# Mutating a nanobody against GOX1406

An exposed strand offers a binder backbone hydrogen bonds, but the side chains brought along must suit whatever surrounds it. On the UPF0260 protein GOX1406 from Gluconobacter oxydans, those surroundings mix acidic, basic and hydrophobic groups. Every structure and binding outcome described here was computed rather than measured.

Target sequence: MTSPTAPFWQTVPLDQMSSEQWESLCDGCGRCCLNKLRDEDTEEVIYTNVACRLLDTHTCRCTDYADRHRKVPDCVTLTPELLAEIDWLPPSCSYRLLRDGFDLPDWHPLRTGNEKGVHSSGASVQDRCISERRAGPLEDHLEDWPGEWPDRSPLCHALKRKG

Starting nanobody: QVQLVESGGGVVQPGRSLRLSCAASGFISSFYWIGWYRQAPGKQRELVARIEIGTDETNYADSVKGRFTISRDNSKNTMYLQMNSLKPEDTAVYYCAALEKLFHVLYRFYWGQGTQVTVSS

Folding the sequences together gives this model.
Amino acid sequence: MTSPTAPFWQTVPLDQMSSEQWESLCDGCGRCCLNKLRDEDTEEVIYTNVACRLLDTHTCRCTDYADRHRKVPDCVTLTPELLAEIDWLPPSCSYRLLRDGFDLPDWHPLRTGNEKGVHSSGASVQDRCISERRAGPLEDHLEDWPGEWPDRSPLCHALKRKG
Amino acid sequence: QVQLVESGGGVVQPGRSLRLSCAASGFISSFYWIGWYRQAPGKQRELVARIEIGTDETNYADSVKGRFTISRDNSKNTMYLQMNSLKPEDTAVYYCAALEKLFHVLYRFYWGQGTQVTVSS
């Protein structure tokens, strides 16, 4: 039995969260909406700075979230079942952190009430990406990474553990 | 485990033609696009031509428009680059390339080993 004073993301299993609880885990970083390349030899996922055409590159929000599958039929709907199987989420993604047994960062909106922490922390793609509507062919951006965050640097490991 | 193997390169005189082929070990119809890059000595690799599989839309570098034609034969799992009116500036290693869409915003990029094209008199 968990303490009723502990926050829900520490006590409620991911597959038992309400839709509101589940959706509130997203920190709004926008990194999952960047076009990504899986290396054919190592299977490593490398991010470009080219964002899905539905992503507002300043707010880091999907401009048509409710109707997104009409415009992008293969857009992923993240469920607890899918989360258990995928390996391409950014290392800083709240869903990935919780799946892997790590807590949310100190700047997370659920902890602070401040939705801008993801941007000021450097975790988001705010103003650091270009829409695929304007980028031209993706192959011209193969090395246009959005900087070091959220690569697989020691900083990502520090965010996962306090011990 | 897709492999791309180029063939058809060689030495030709200016004004002549070559046809490059790229054989794929996977299904060409499963790619998002397939195409050709080239790299001359001391220069950055540049896109020459590509064809988007779903739409059959083609794109060409300005330097080759009207002279080069990209095409494909799905039954042979092969892509072609017809290079007409060749110039010394076309001398480069030509690479077959493909982009596989795994799902929305996730792709896998493949490169061939390259085939040399030399245009000289």
């Amino acid at each position: 039995m968990t303490s009723p004073t502990a926050p829900f993301w520490q006590t409620v299993p991911l597959d038992q969260m309400s839709s509101e609880q589940w959706e509130s885990l997203c920190d709004g970083c926008g990194r999952c909406c960047l076009n990504k390349l899986r290396d054919e030899d190592t299977e490593e996922v490398i991010y470009t700075n080219v964002a899905c055409r539905l992503l507002d590159t300043h707010t880091c929000r999907c401009t048509d979230y409710a109707d997104r599958h009409r415009k992008v039929p293969d857009c992923v709907t993240l469920t607890p079942e899918l989360l258990a199987e995928i390996d391409w989420l950014p290392p800083s993604c709240s869903y990935r952190l919780l799946r892997d047994g790590f807590d949310l960062p100190d700047w997370h909106p659920l902890r602070t009430g401040n939705e801008k922490g993801v941007h000021s922390s450097g975790a988001s793609v705010q103003d650091r990406c270009i829409s695929e509507r304007r980028a031209g062919p993706l192959e011209d951006h193969l090395e246009d990474w959005p900087g070091e965050w959220p690569d697989r640097s020691p900083l990502c490991h520090a965010l996962k553990r306090k011990g | 485990q897709v492999q791309l193997v180029e063939s058809g390169g060689g030495v030709v005189q200016p004004g002549r033609s070559l046809r490059l082929s790229c054989a794929a070990s996977g299904f060409i119809s499963s790619f998002y696009w397939i195409g050709w890059y080239r790299q001359a000595p001391g220069k950055q690799r540049e896109l020459v031509a590509r064809i988007e599989i779903g739409t059959d839309e083609t794109n060409y570098a300005d330097s080759v428009k009207g002279r080069f034609t990209i095409s494909r034969d799905n039954s042979k799992n092969t892509m072609y680059l017809q290079m007409n009116s060749l110039k010394p500036e076309d001398t480069a290693v030509y690479y077959c390339a493909a982009l596989e869409k795994l799902f929305h915003v996730l792709y896998r990029f493949y490169w061939g080993q390259g085939t040399q094209v030399t245009v000289s008199s």

Residues are numbered sequentially along each chain, not by an antibody scheme. In the starting model, the nanobody's CDR3 loop paired Val105 and Tyr107 with the backbone of the target's Lys36–Asp39 strand. Each variant was compared with the parent, meaning the best design up to that point.

## Variant 1: Arg103, Ser104 and Val106

Arginine in place of Phe103, serine in place of His104 and valine in place of Leu106 were together predicted to diminish binding. Position 103 lost its packing against the target's Val76, position 104 let go of Cys52, Val72 and Cys75, and position 106 left Lys36. The nanobody also shifted. Lost packing was a likely cause, though no single mutation could be blamed, and none was kept.

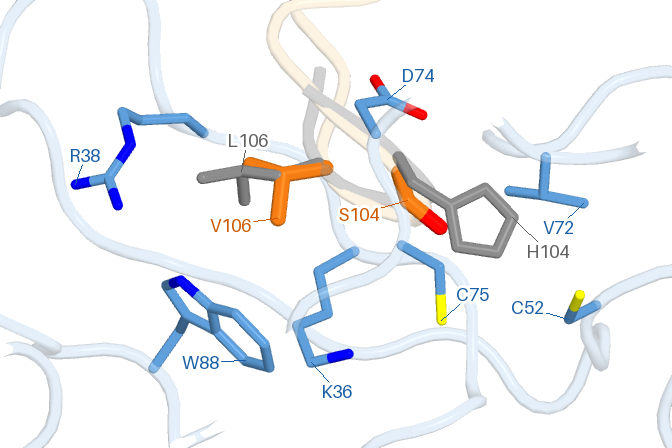
Serine in place of His104 and valine in place of Leu106 near the target's Lys36, Asp74 and Trp88, with old side chains gray, new ones orange and target residues blue. Here and below, any dashes link polar atoms that lie close in one sampled model; some don't hold up in repeat predictions, and the text doesn't count them.

## Variant 2: Leu103

Leucine in place of Phe103 left predicted binding about the same. The ring had rested on the target's Val76, whereas leucine lay against Trp88. One hydrophobic contact seemingly stood in for another, and the parent was retained.

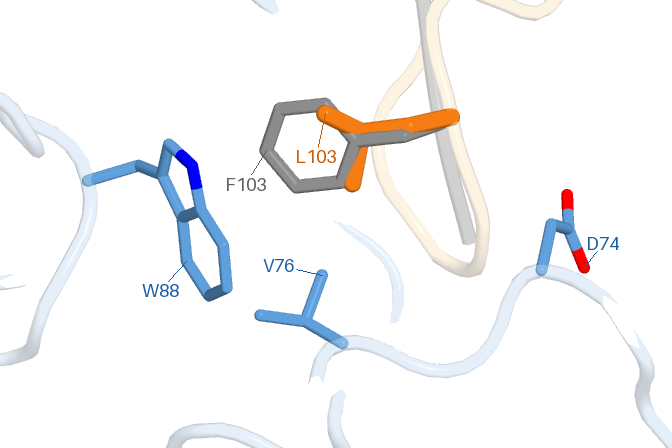
Leucine in place of Phe103 near the target's Asp74, Val76 and Trp88.

## Variant 3: Ser109

Serine in place of Phe109 was predicted neither to boost nor to diminish binding. Both residues only grazed the target's Arg38 and Glu40, suggesting that the ring had contributed little in this parent. Phenylalanine stayed.

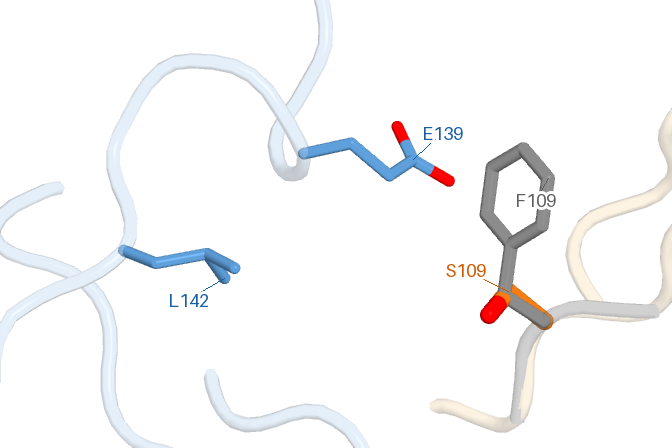
Serine in place of Phe109, shown with the target's Glu139 and Leu142.

## Variant 4: Trp106

With tryptophan in place of Leu106, computed binding was essentially unchanged. The larger side chain kept leucine's contacts with the target's Lys36 and Trp88 and also reached Arg38 and Val45. Covering more surface brought no evident benefit, and the mutation was dropped.

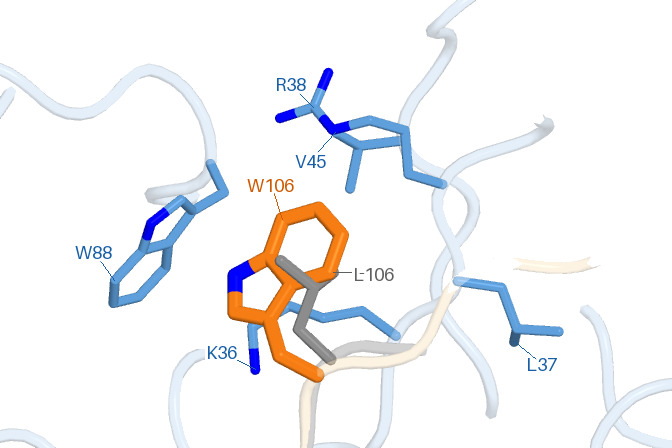
Tryptophan in place of Leu106 among the target's Lys36, Arg38, Val45 and Trp88.

## Variant 5: Gln102, Val104 and Trp108

Glutamine in place of Leu102, valine in place of His104 and tryptophan in place of Arg108 had little net effect on predicted binding. Position 102 loosened from the target's Arg38, while valine preserved most of histidine's contacts. Tryptophan removed a positive charge beside the target's Arg38 and reached Glu40, but gave up a salt bridge to Glu43. Gains and losses may have cancelled, and the parent stood.

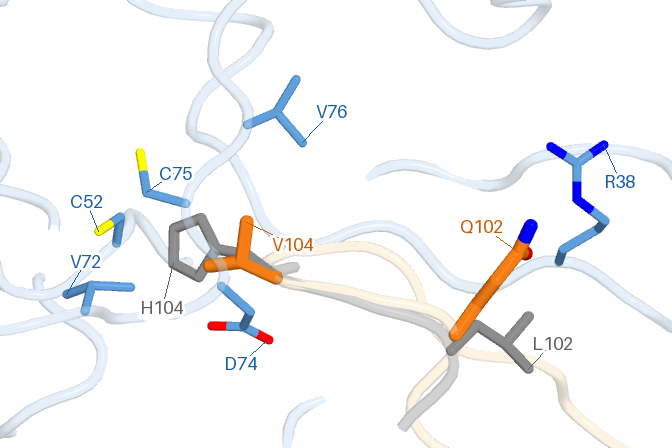
Valine in place of His104 and glutamine in place of Leu102, with the target's Arg38, Val72, Asp74 and Cys75.

## Variant 6: Asn33, Ala105 and Asn109

Asparagine in place of Trp33, alanine in place of Val105 and asparagine in place of Phe109 were predicted to leave binding level. Alanine lost packing against the target's Leu34 and Cys52 but kept the backbone hydrogen bonds to Lys36. The nanobody's Asn109 added a backbone bond to the target's Arg38, perhaps compensating, while position 33 remained peripheral. None was carried forward.

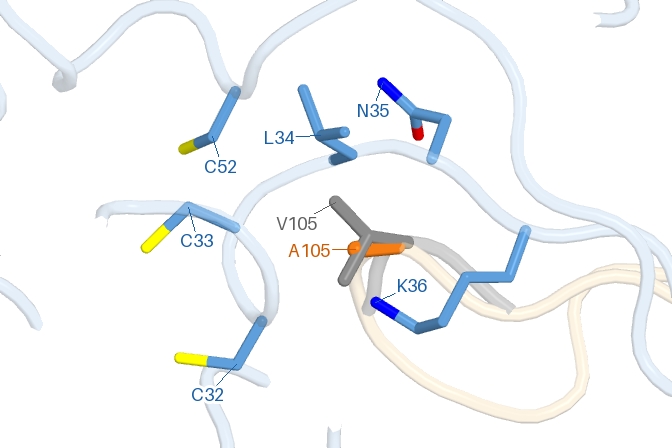
Alanine in place of Val105 beside the target's Leu34, Asn35, Lys36 and Cys52.

## Variant 7: Tyr103, Tyr104 and Asp109

Combining tyrosine in place of Phe103, tyrosine in place of His104 and aspartate in place of Phe109 was predicted to diminish binding. Both tyrosines gained contacts, yet the neighboring Val105 and Leu106 lost packing against the target's Asn35, Cys52 and Trp88. Aspartate also brought a negative charge near the target's Glu139. Crowding or repulsion could have been responsible, and the set was discarded.

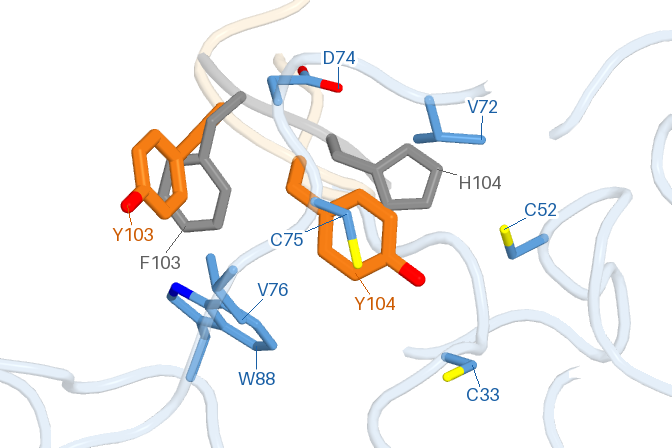
Tyrosines in place of His104 and Phe103 near the target's Cys52, Asp74, Val76 and Trp88.

## Variant 8: Tyr33

Tyrosine in place of Trp33, in CDR1, made no appreciable difference to modelled binding. It formed a hydrogen bond with the target's Glu139, which tryptophan had only brushed, but the nanobody's Arg50 lost its salt bridge to that glutamate. The exchange appeared even, so the parent remained.

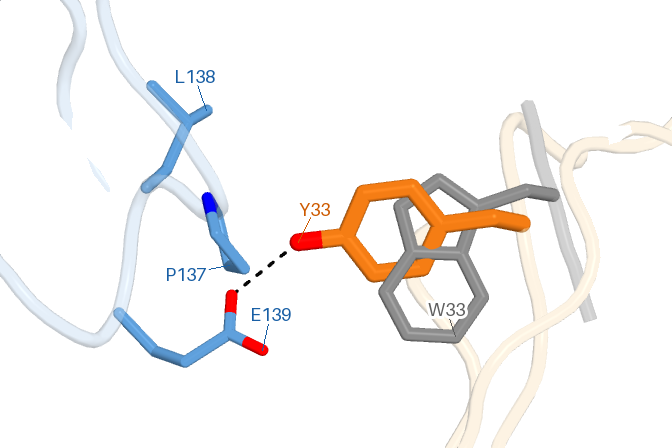
Tyrosine in place of Trp33 beside the target's Pro137, Leu138 and Glu139.

## Variant 9: Asn33

On its own, asparagine in place of Trp33 was predicted to be neutral for binding. Like tryptophan, it made only glancing contact around the target's Glu139, so a large ring seemed dispensable here. The mutation was not kept.

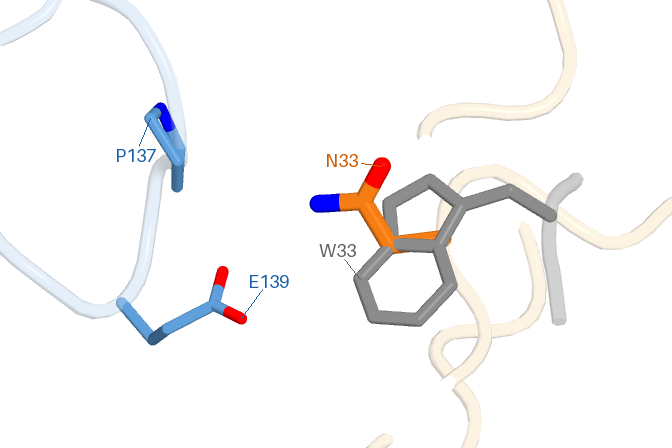
Asparagine in place of Trp33 near the target's Pro137 and Glu139.

## Variant 10: Tyr108

With tyrosine in place of Arg108, predicted binding held steady. Arginine had sat near the target's like-charged Arg38 while bridging to Glu43, whereas tyrosine lay against Arg38 and Glu40. Any relief from repulsion may have been offset by losing the bridge and some packing at the nanobody's His104 and Val105. The parent was unchanged.

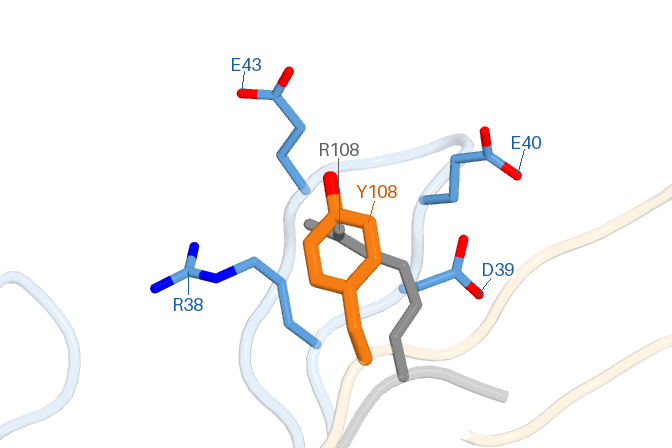
Tyrosine in place of Arg108 near the target's Arg38, Glu40 and Glu43.

## Variant 11: Trp105

Tryptophan in place of Val105 was predicted to diminish binding. Valine had nestled against the target's Leu34, Asn35 and Cys52. Tryptophan left the first two for Cys33, Cys75 and Val76 and lost a hydrogen bond to Lys36, while its neighbors in the loop also shed contacts. The ring was probably too bulky for this spot, and valine stayed.

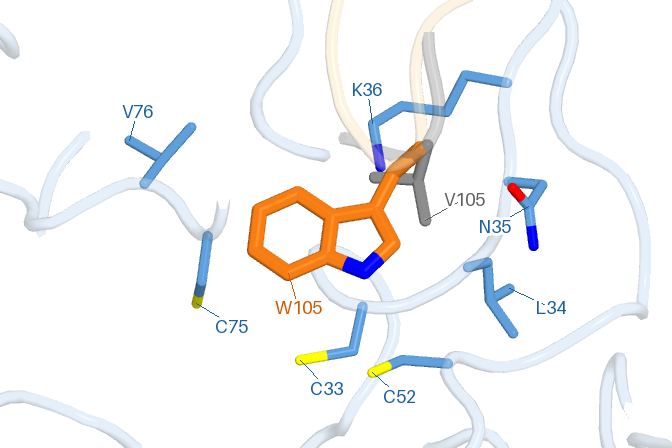
Tryptophan in place of Val105 among the target's Cys33, Lys36, Cys52, Cys75 and Val76.

## Variant 12: Asn103

Asparagine in place of Phe103 was predicted to boost binding. It touched the target's Val76 as the ring had, so its own contacts did not explain the gain. Next door, the nanobody's His104 gained hydrogen bonds to the backbone of the target's Asp74 and Val76, although Val105 of the loop lost some packing. The smaller residue may have let the loop settle differently. This variant became the parent.

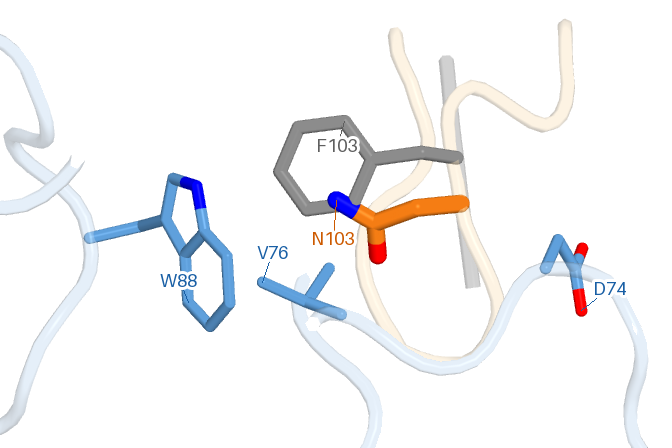
Asparagine in place of Phe103 near the target's Asp74, Val76 and Trp88.

## Variant 13: Ile108

Isoleucine in place of Arg108 was predicted to boost binding greatly. In this parent, arginine had leaned on the target's Glu40 and sat close to Arg38, without a salt bridge. Isoleucine packed against both, plausibly using the hydrocarbon stems of these charged side chains while avoiding repulsion. Charge removal alone seemed insufficient, since tyrosine had not helped the earlier parent. Compact shape, the Asn103 background or both may have mattered. The new parent carried Asn103 and Ile108.

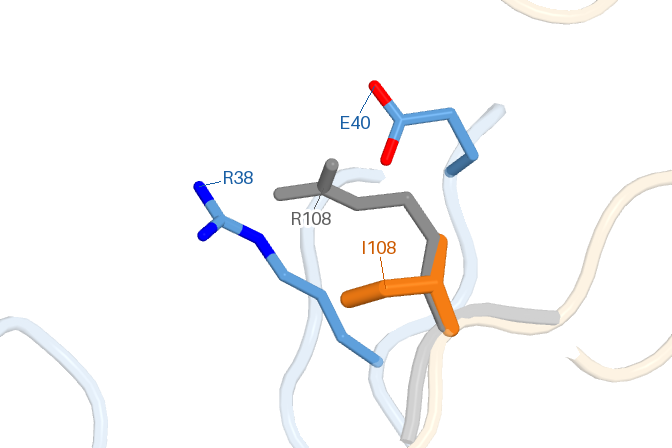
Isoleucine in place of Arg108 beside the target's Arg38 and Glu40.

## Variant 14: Glu33, Phe103 and Leu108

Together, glutamate in place of Trp33, phenylalanine in place of Asn103 and leucine in place of Ile108 were predicted to boost binding slightly. Leucine kept isoleucine's contacts, phenylalanine reached the target's Trp88 as well as Val76, and the framework gained contacts with the target's Ala158 and Leu159. Against this, glutamate replaced a hydrogen bond and packing at the target's Glu139 with a like charge, and the nanobody's His104 lost several contacts. No mutation could be credited alone, and all three passed into the parent.

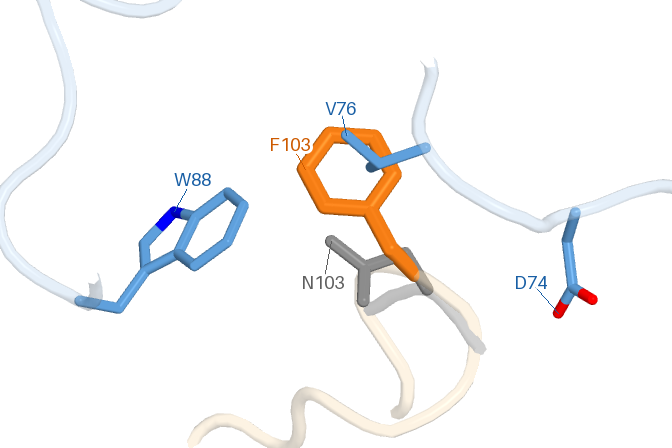
Phenylalanine in place of Asn103 near the target's Asp74, Val76 and Trp88.

## Variant 15: Thr105

Threonine in place of Val105 scarcely altered predicted binding. Similar in shape to valine, it kept the same packing and added a hydrogen bond to the target's Lys36, while the nanobody's Leu106 lost contact with that lysine. The changes apparently balanced, and valine was retained.

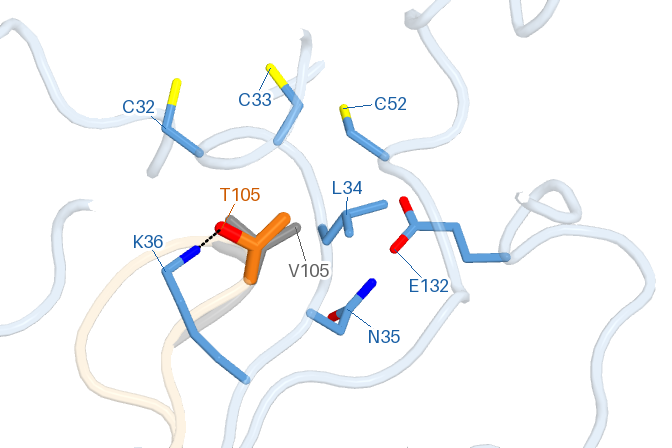
Threonine in place of Val105 among the target's Cys33, Leu34, Asn35, Lys36 and Cys52.

## The final design

Variant 14 was the best overall and was predicted to bind far better than the start. With Phe103 restored, it differed only by glutamate in place of Trp33 and leucine in place of Arg108.

Final nanobody: QVQLVESGGGVVQPGRSLRLSCAASGFISSFYEIGWYRQAPGKQRELVARIEIGTDETNYADSVKGRFTISRDNSKNTMYLQMNSLKPEDTAVYYCAALEKLFHVLYLFYWGQGTQVTVSS

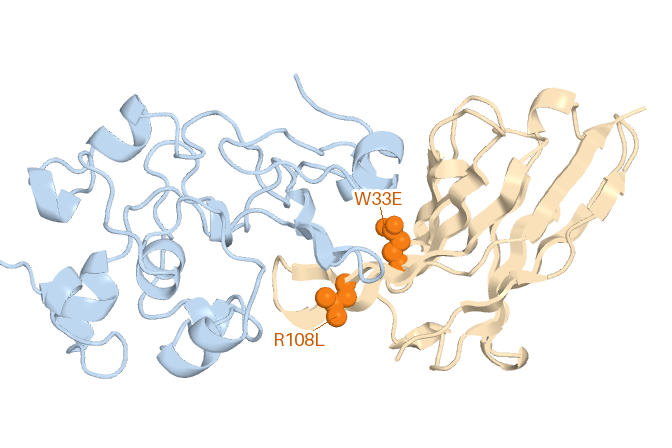
The final complex, with the target pale blue, the nanobody pale orange and side chains that differ from the start as orange spheres.

## What this target wants from a binder

The predictions favored a CDR3 that paired its backbone with the target's Lys36, Arg38 and Glu40 through nanobody positions 105, 107 and 109. In the confidently modelled final interface, the nanobody's Lys101 and Arg50 formed salt bridges with the target's Asp74 and Glu139, respectively, and framework residues covered the target's Pro154–Leu159 stretch.

The clearest gain came from an uncharged, aliphatic side chain at nanobody position 108: isoleucine, with leucine serving in the final design. Position 105 suited a small residue such as valine or threonine, and position 106 accepted leucine or tryptophan. Histidine fitted position 104, where serine and tyrosine appeared only in combinations that fared worse. Position 103 favored asparagine as a single mutation, though the final design held phenylalanine, and position 33 was permissive. The models argued against arginine facing the target's Arg38, against bulk at nanobody position 105 and, less certainly, against an acid at position 109.